# Reading the interface of a minibinder against a DUF5615 protein

The target is a DUF5615 domain-containing protein from Candidatus Methanomassiliicoccus intestinalis.

Target sequence: MKLFLDEHFTGSKEYYEALGWDVTTVQDEGLKGKKDREIAEYSKKKGYLLITRDELPYNISKLIGGKCFRVTEAMIAEMVSENIKMTFDELK

Starting binder: SEERAARNVAKGLLLAARDRSPLHAVNLYPRIQSQGRLGGNVKRQLAKMAGGNNVEAADRIMSLLAEFARTRESRVWDELVRELEKVAAAQ

Modelled complex:
Amino acid sequence: MKLFLDEHFTGSKEYYEALGWDVTTVQDEGLKGKKDREIAEYSKKKGYLLITRDELPYNISKLIGGKCFRVTEAMIAEMVSENIKMTFDELK
Amino acid sequence: SEERAARNVAKGLLLAARDRSPLHAVNLYPRIQSQGRLGGNVKRQLAKMAGGNNVEAADRIMSLLAEFARTRESRVWDELVRELEKVAAAQ
């Protein structure tokens, strides 16, 4: 399963690759500037897992039967909280 | 390939240090542990990146990473960052 990073996350490619994911982006696929529906449809056609922060491409992927994972505020808060605890021993 | 995977992990460690992202560094460690030769290949990539095939620098980084993954102590993280920044500066 290849991760497909939307334009919001294209700068994260190397981070996901370091964790062992196979990764492509909207820029790698020649889709820069395309609308959310086009990106969701392409992702489904290729069998990619679309990574997005936005509800619209997520909802489109669900509607058309594609795979999508939405990065949420709760996930960000949990990740920030864990990083804080590893940075400042007194806050553990 | 194994070589690409090792380069990706070594680069990921440099990025984690640059960004001050301790959780990312910790999450790279299980991958190194679980995949046969990956740990040795990562060490070799770090030694090359440090310049002059500096095996001692690579060994220190790998030991600090293992200790940080185990303890999650900020002083270990600070030492690990300092060693990774030396490697990044050699690039």
């Amino acid at each position: 399963m290849k991760l497909f990073l939307d334009e919001h996350f294209t700068g994260s490619k190397e981070y996901y690759e370091a964790l062992g994911w196979d990764v492509t982006t909207v820029q790698d696929e020649g889709l820069k500037g395309k609308k959310d529906r086009e990106i969701a449809e392409y992702s489904k056609k290729k069998g990619y897992l679309l990574i997005t922060r936005d509800e619209l491409p997520y909802n489109i992927s669900k509607l058309i039967g594609g795979k999508c994972f939405r990065v949420t505020e709760a996930m960000i808060a949990e990740m920030v909280s864990e990083n804080i605890k590893m940075t400042f021993d007194e806050l553990k | 390939s194994e070589e690409r995977a090792a380069r990706n992990v070594a680069k990921g460690l440099l990025l984690a240090a640059r960004d001050r992202s301790p959780l990312h560094a910790v999450n790279l460690y299980p991958r190194i542990q679980s995949q046969g030769r990956l740990g040795g290949n990562v060490k070799r990539q770090l030694a090359k990146m440090a310049g002059g095939n500096n095996v001692e620098a690579a060994d220190r980084i790998m030991s600090l990473l293992a200790e940080f993954a185990r303890t999650r102590e900020s002083r270990v993280w600070d030492e690990l960052v300092r060693e990774l920044e030396k490697v990044a500066a050699a690039q």

Every structure and every effect on binding described here is computed, not measured.

## Helices 1 and 2 against the target's helices

The first variant combines L23V and E73K. Leu23, in binder helix 2, rests against target Met79, Glu82 and Met86 and makes a backbone hydrogen bond to Asn83, while binder Glu73, in a loop, only grazes target Asp89 and Lys92. The pair is predicted to improve binding and becomes the incumbent, the design that further mutations build on.

Val23 keeps the leucine's contacts and also packs against target Asn83. Binder Val26 now meets target Met86, though binder Ser74 leaves target Thr87. The shorter valine may let the helix settle closer, and lysine may suit the nearby aspartate, but neither mutation is tested alone.

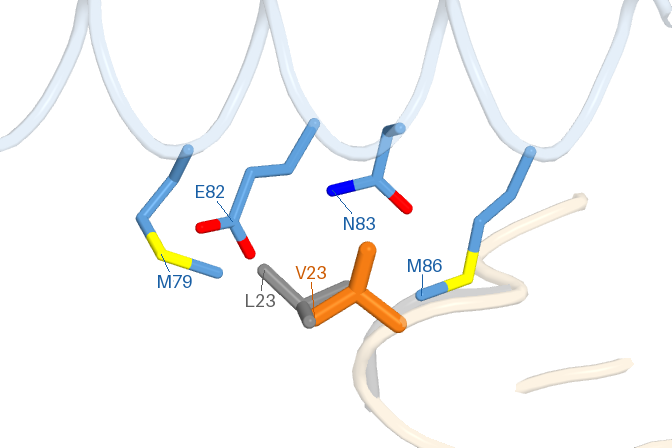
L23V beside target Met79, Glu82, Asn83 and Met86, with the old side chain in gray, the new one in orange and target residues in blue. Here and below, any dashes link polar atoms that lie close in one sampled model; the text follows the consensus of the predictions, so the two can differ.

Next come K11N, D19V and L28N. In binder helix 1, Lys11 brushes target Glu14 and Asp19 hydrogen-bonds to target Tyr15; in helix 2, Leu28 covers target Ala18 and Leu19. By the model, this variant is far less likely to bind. It cannot be placed reliably on the target, so there are no new contacts to read. Removing a hydrogen-bond acceptor and a hydrophobic contact together is a plausible cause.

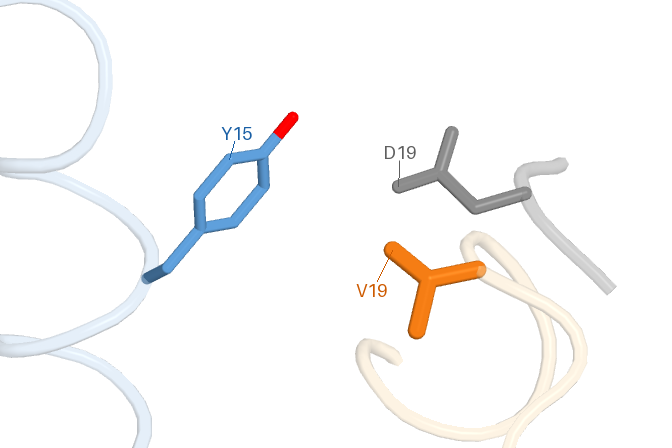
D19V shown with target Tyr15.

R31Q changes an arginine in binder helix 2 that hydrogen-bonds to the backbone of target Ala18 and lies across Leu19 and Gly20. The mutation is predicted to impair binding. Gln31 bonds to the backbones of target Ala18 and Leu19 and still leans on Leu19, but no longer covers Gly20. Coverage of this helix end may matter more than an added hydrogen bond.

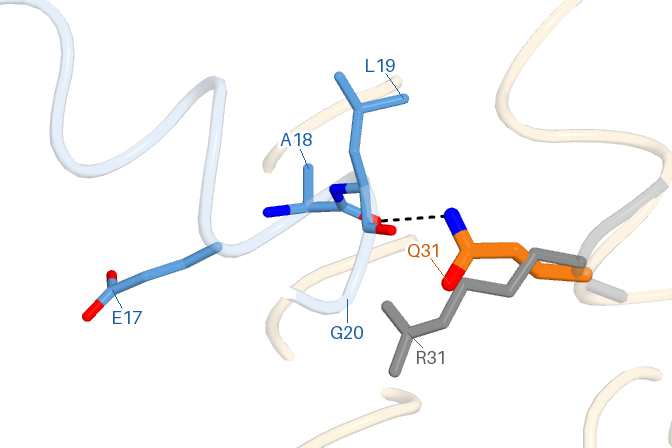
R31Q next to target Glu17, Ala18, Leu19 and Gly20.

S21N alters the binder loop between helices 1 and 2, where Ser21 makes only glancing contact with target Asn83. The model finds binding much less likely. Asn21 skims target Tyr15 and Asn83. Binder Leu15 gains a backbone hydrogen bond to that tyrosine, while binder Arg18 loses its bond to it. Perhaps the larger residue disturbs the loop and the groups around the tyrosine.

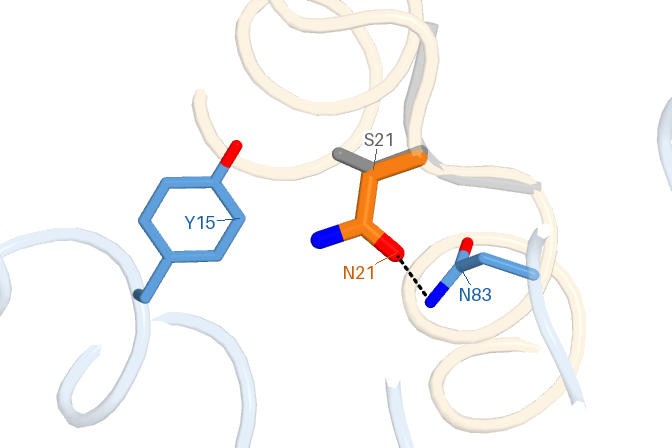
S21N with target Tyr15 and Asn83.

R31Y puts an aromatic ring in place of binder Arg31, which bonds to the target's Ala18 backbone and covers Leu19 and Gly20. Predicted binding is severely impaired. Tyr31 retains the packing but makes no hydrogen bond, and target Tyr15 again trades its bond with binder Arg18 for one with binder Leu15. Exposed carbonyls at a helix end suit a well-placed donor, so coverage alone is probably insufficient.

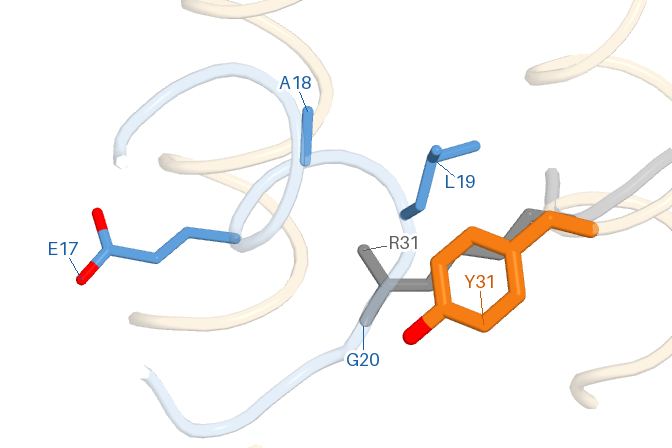
R31Y alongside target Glu17, Ala18, Leu19 and Gly20.

V26A and L28V shorten two side chains in binder helix 2: Val26, which touches target Met86, and Leu28, which sits on target Ala18 and Leu19. Together they leave the design far less likely to bind, by the model. Ala26 still reaches its partner, but Val28 hardly reaches either of its own, and binder Arg18 lets go of target Tyr15. Lost reach at position 28 is the likelier explanation, although the alanine could contribute.

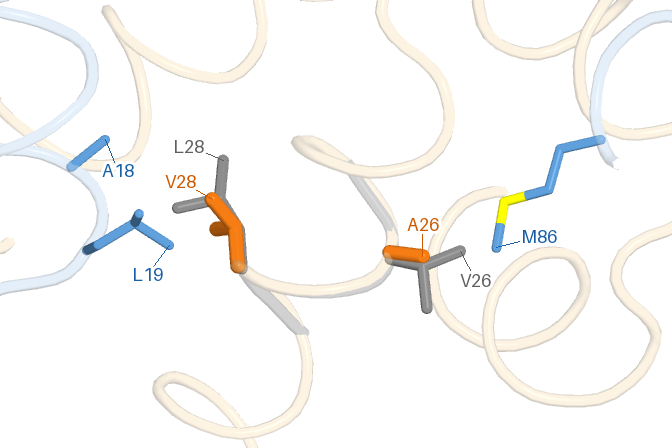
L28V and V26A with target Ala18, Leu19 and Met86.

Another variant pairs N8L with S21H. Asn8, in binder helix 1, lies against target Glu17, and binder Ser21 lightly touches target Asn83. A large impairment of binding is predicted. Leu8 keeps the glutamate contact, His21 grazes target Tyr15 and Asn83, and the tyrosine's hydrogen bond shifts from binder Arg18 to binder Leu15. The resemblance to S21N suggests that bulk at position 21 is the trouble, without clearing N8L.

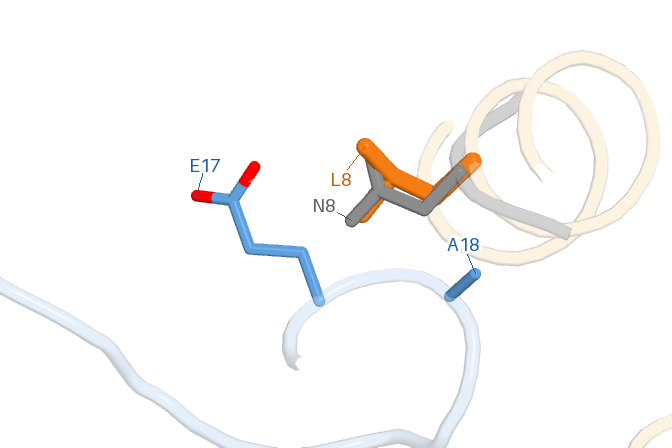
N8L near target Glu17 and Ala18.

## The patch at target Tyr15 and Leu19

H24Y replaces a histidine in binder helix 2 that nestles against target Tyr15 and Leu19. By the model, the variant is more likely to bind, and it takes over as the incumbent. Tyr24 preserves that packing and adds a hydrogen bond to the backbone of target Tyr15. The gain belongs to this one mutation, and could come from the larger ring, the new bond or both.

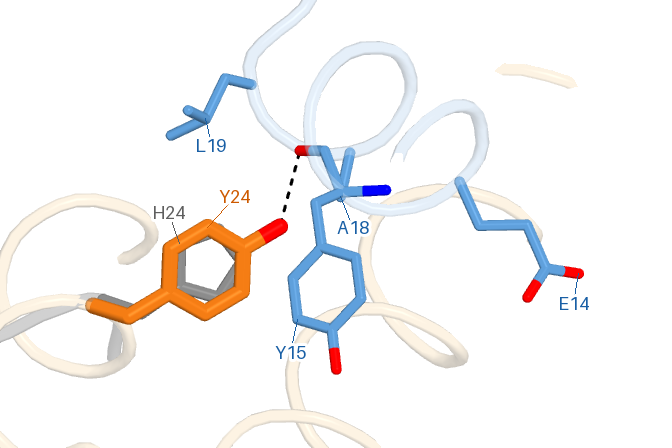
H24Y among target Glu14, Tyr15, Ala18 and Leu19.

V23L and Y24F restore leucine where binder Val23 meets target Met79, Glu82, Asn83 and Met86, and remove the hydroxyl from binder Tyr24, beside target Tyr15 and Leu19. Predicted binding is essentially unchanged, so the incumbent stays. Leu23 gives up packing on target Asn83, and Phe24 keeps the ring contacts without the hydrogen bond. Unless the mutations offset each other, the ring seems more important than its hydroxyl, and position 23 accepts either aliphatic residue.

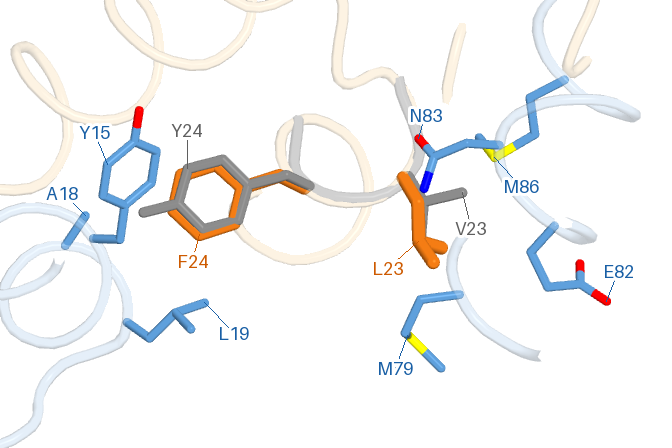
V23L and Y24F with target Tyr15, Leu19, Met79, Glu82, Asn83 and Met86.

## The rims at target Gly20 and Asp89

L28Q, R31K and S74P arrive together. Binder Leu28 and Arg31 cover the target's Ala18 to Gly20 stretch, while Ser74, in binder helix 5, hydrogen-bonds to target Asp89 through backbone and side chain. The combination is predicted to impair binding greatly.

Gln28 and Lys31 keep only faint contact with target Leu19. Pro74 lies along target Met86 through Asp89 but cannot donate hydrogen bonds, and binder Arg72 loses its bond to target Lys92. Binder Asn8 slides from target Glu17 to Ala18, and binder Arg18 gains a salt bridge to target Glu14. The new contacts apparently cannot repay losses on both sides of the site.

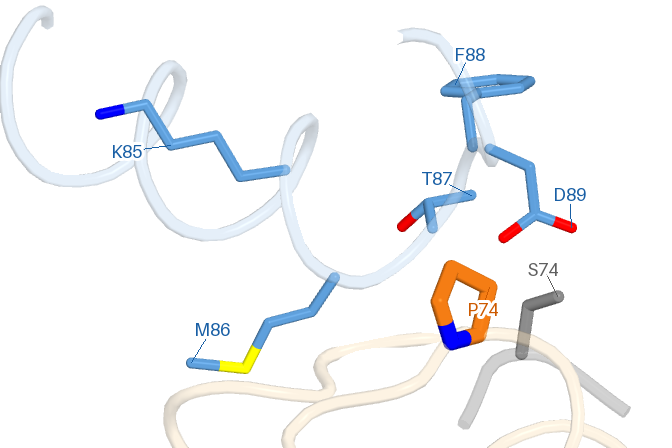
S74P beside target Met86, Thr87, Phe88 and Asp89.

R20K and K73Y both fall in binder loops. Arg20 has no lasting contact with the target, and Lys73 just brushes target Asp89 and Lys92. The model finds this variant about as likely to bind as the incumbent, which is kept. Lys20 remains unengaged and Tyr73 only skims target Lys92, so both positions look peripheral.

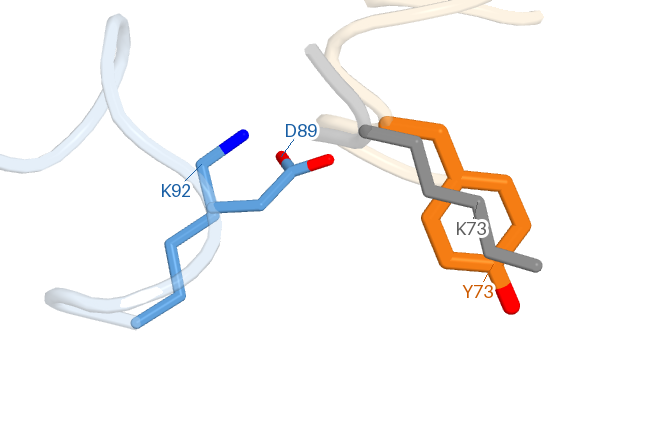
K73Y near target Asp89 and Lys92.

The next variant carries P30E, R31H and F68L. In binder helix 2, Pro30 has no stable target partner, while Arg31 bonds to the target's Ala18 backbone and covers Leu19 and Gly20. Phe68, in binder helix 4, touches target Met86. Binding is predicted to improve, and all three mutations pass into the incumbent.

His31 hydrogen-bonds to the backbone of target Leu19 while covering Leu19 and Gly20, uniting features that glutamine and tyrosine each supply only in part. Glu30 stays off the target, Leu68 keeps the methionine contact, and binder Ser74 regains target Thr87. Removing a proline may also steady helix 2, so the credit cannot be assigned.

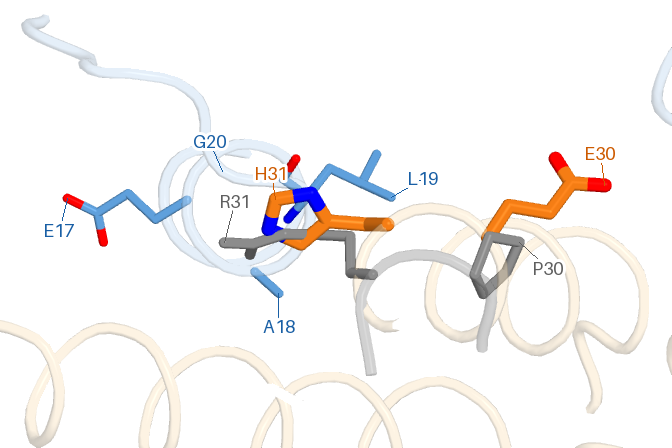
R31H and P30E with target Glu17, Ala18, Leu19 and Gly20.

S74Q lengthens the binder serine that touches target Thr87 and hydrogen-bonds to Asp89. It makes no appreciable difference to predicted binding and is not carried forward. Gln74 packs against both residues, keeps the bond from its own backbone, and bonds to the aspartate's backbone. Either polar side chain seems able to hold this edge.

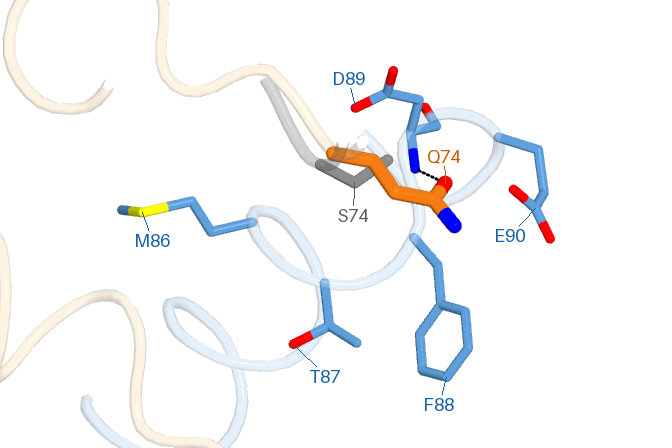
S74Q alongside target Met86, Thr87, Phe88, Asp89 and Glu90.

## Packing around target Tyr15, Ala18 and Met86

L15V, R18F and P22A change binder Leu15, which lies on target Glu14 and Tyr15; binder Arg18, which hydrogen-bonds to that tyrosine; and binder Pro22, which meets target Asn83 and Met86. This variant is less likely to bind, by the model.

Val15 keeps only the tyrosine, Phe18 finds no stable partner, and binder Asn8 leaves target Glu17. Ala22 still touches target Met86, and both its backbone and binder Ser21 gain hydrogen bonds to target Asn83. The thinner contact along helix 1 probably outweighs those gains.

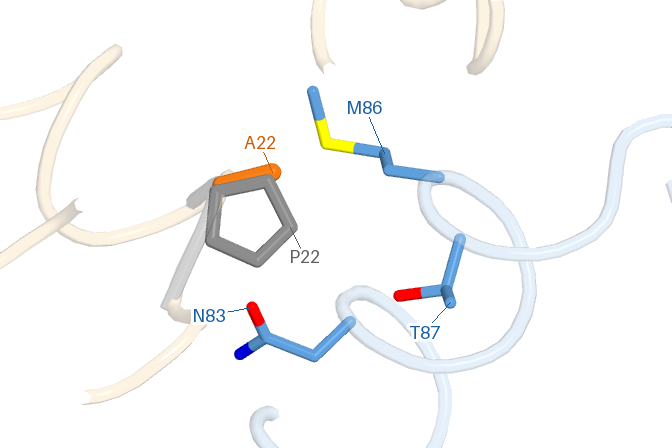
P22A next to target Asn83, Met86 and Thr87.

G12D and Y24I replace Gly12 of binder helix 1, which just reaches target Ala18, and binder Tyr24, the ring against target Tyr15 and Leu19. The model makes binding far less likely and gives no trustworthy arrangement of the complex. Isoleucine may be a poor substitute for a flat ring, and aspartate may force a charge into a tight space, but there are no contacts to confirm either idea.

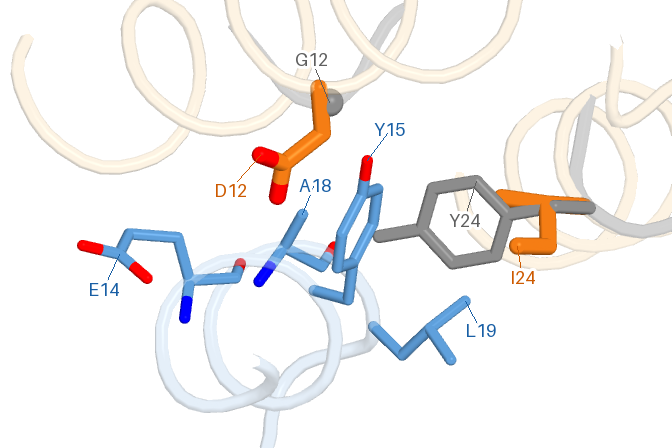
Y24I and G12D with target Glu14, Tyr15, Ala18 and Leu19.

L28K, L68M and R72N follow. Binder Leu28 covers target Ala18 and Leu19, binder Leu68 and Arg72 both touch target Met86, and the arginine's backbone bonds to target Lys92. The set is predicted to impair binding sharply.

Met68 and Asn72 still meet the methionine, but the bond to the lysine is gone. Lys28 scarcely touches the leucine's former partners, and binder His31 loses its hold on target Leu19. As in the earlier variant containing L28Q, binder Asn8 moves to target Ala18 and binder Arg18 pairs with target Glu14. A charge on this nonpolar patch may displace the binder, though its effect is not isolated.

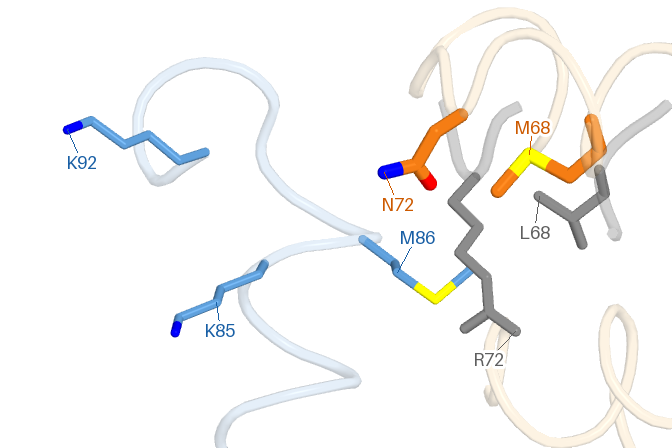
R72N and L68M near target Lys85, Met86 and Lys92.

D19Y and L28Q replace binder Asp19, which both bonds to and packs against target Tyr15, and binder Leu28, over target Ala18 and Leu19. By the model, the result is much less likely to bind. Both new side chains make only marginal contact with those partners, and binder Arg18 loses its bond to target Tyr15. The likely cost is a weakening of polar and hydrophobic contacts at once.

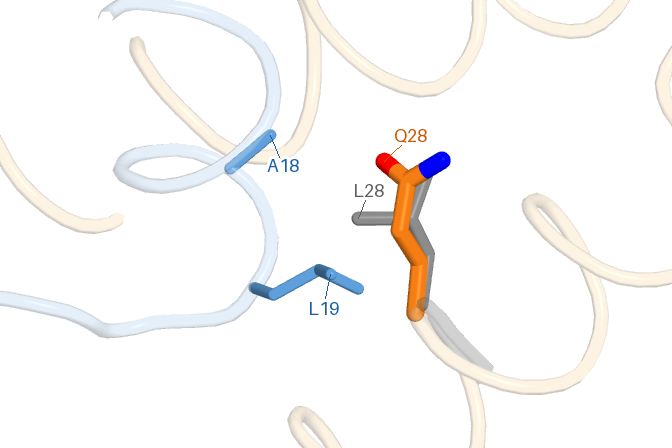
L28Q beside target Ala18 and Leu19.

## The interface as a whole

The best design carries L23V, H24Y, P30E, R31H, F68L and E73K. By the model, it is far more likely to bind than the starting binder, and its interface is predicted with confidence.

Its sequence: SEERAARNVAKGLLLAARDRSPVYAVNLYEHIQSQGRLGGNVKRQLAKMAGGNNVEAADRIMSLLAELARTRKSRVWDELVRELEKVAAAQ

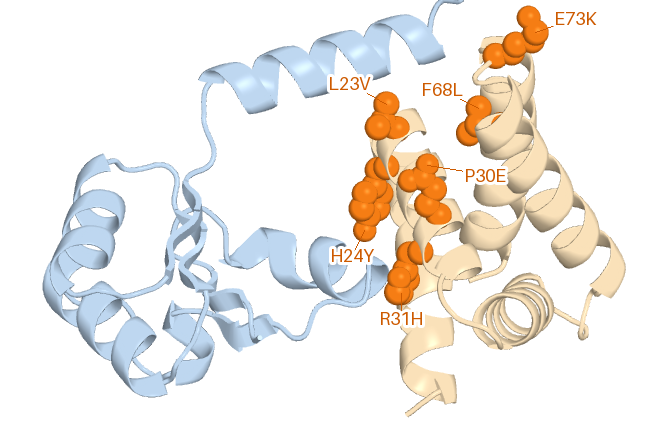
The final complex, with the target in pale blue, the binder in pale orange and side chains that differ from the start as orange spheres.

The predictions favor a binder that covers two neighboring hydrophobic patches. Over target Tyr15, Ala18 and Leu19, they favor an aromatic ring at binder position 24, tyrosine or probably phenylalanine, and leucine at 28. Every shorter, polar or charged replacement of Leu28 fares much worse, although each comes with other mutations. Around target Met86, the favored design places binder Pro22, Val26, Leu68 and Arg72, with valine or probably leucine at 23.

The favored polar contacts border those patches. Binder Arg18 and Asp19 hydrogen-bond to target Tyr15, with binder Leu15 packed alongside. Binder position 31 does best with histidine or arginine, which both bond to the target backbone and cover target Gly20. Serine or glutamine at binder position 74 holds target Asp89, while binder positions 20 and 73 appear tolerant.

The clearest things to avoid, by the model, are a larger residue in place of binder Ser21 and glutamine or tyrosine at 31. Combined mutations also argue against losing the ring at 24, replacing Leu28 or stripping the hydrogen bonds around target Tyr15.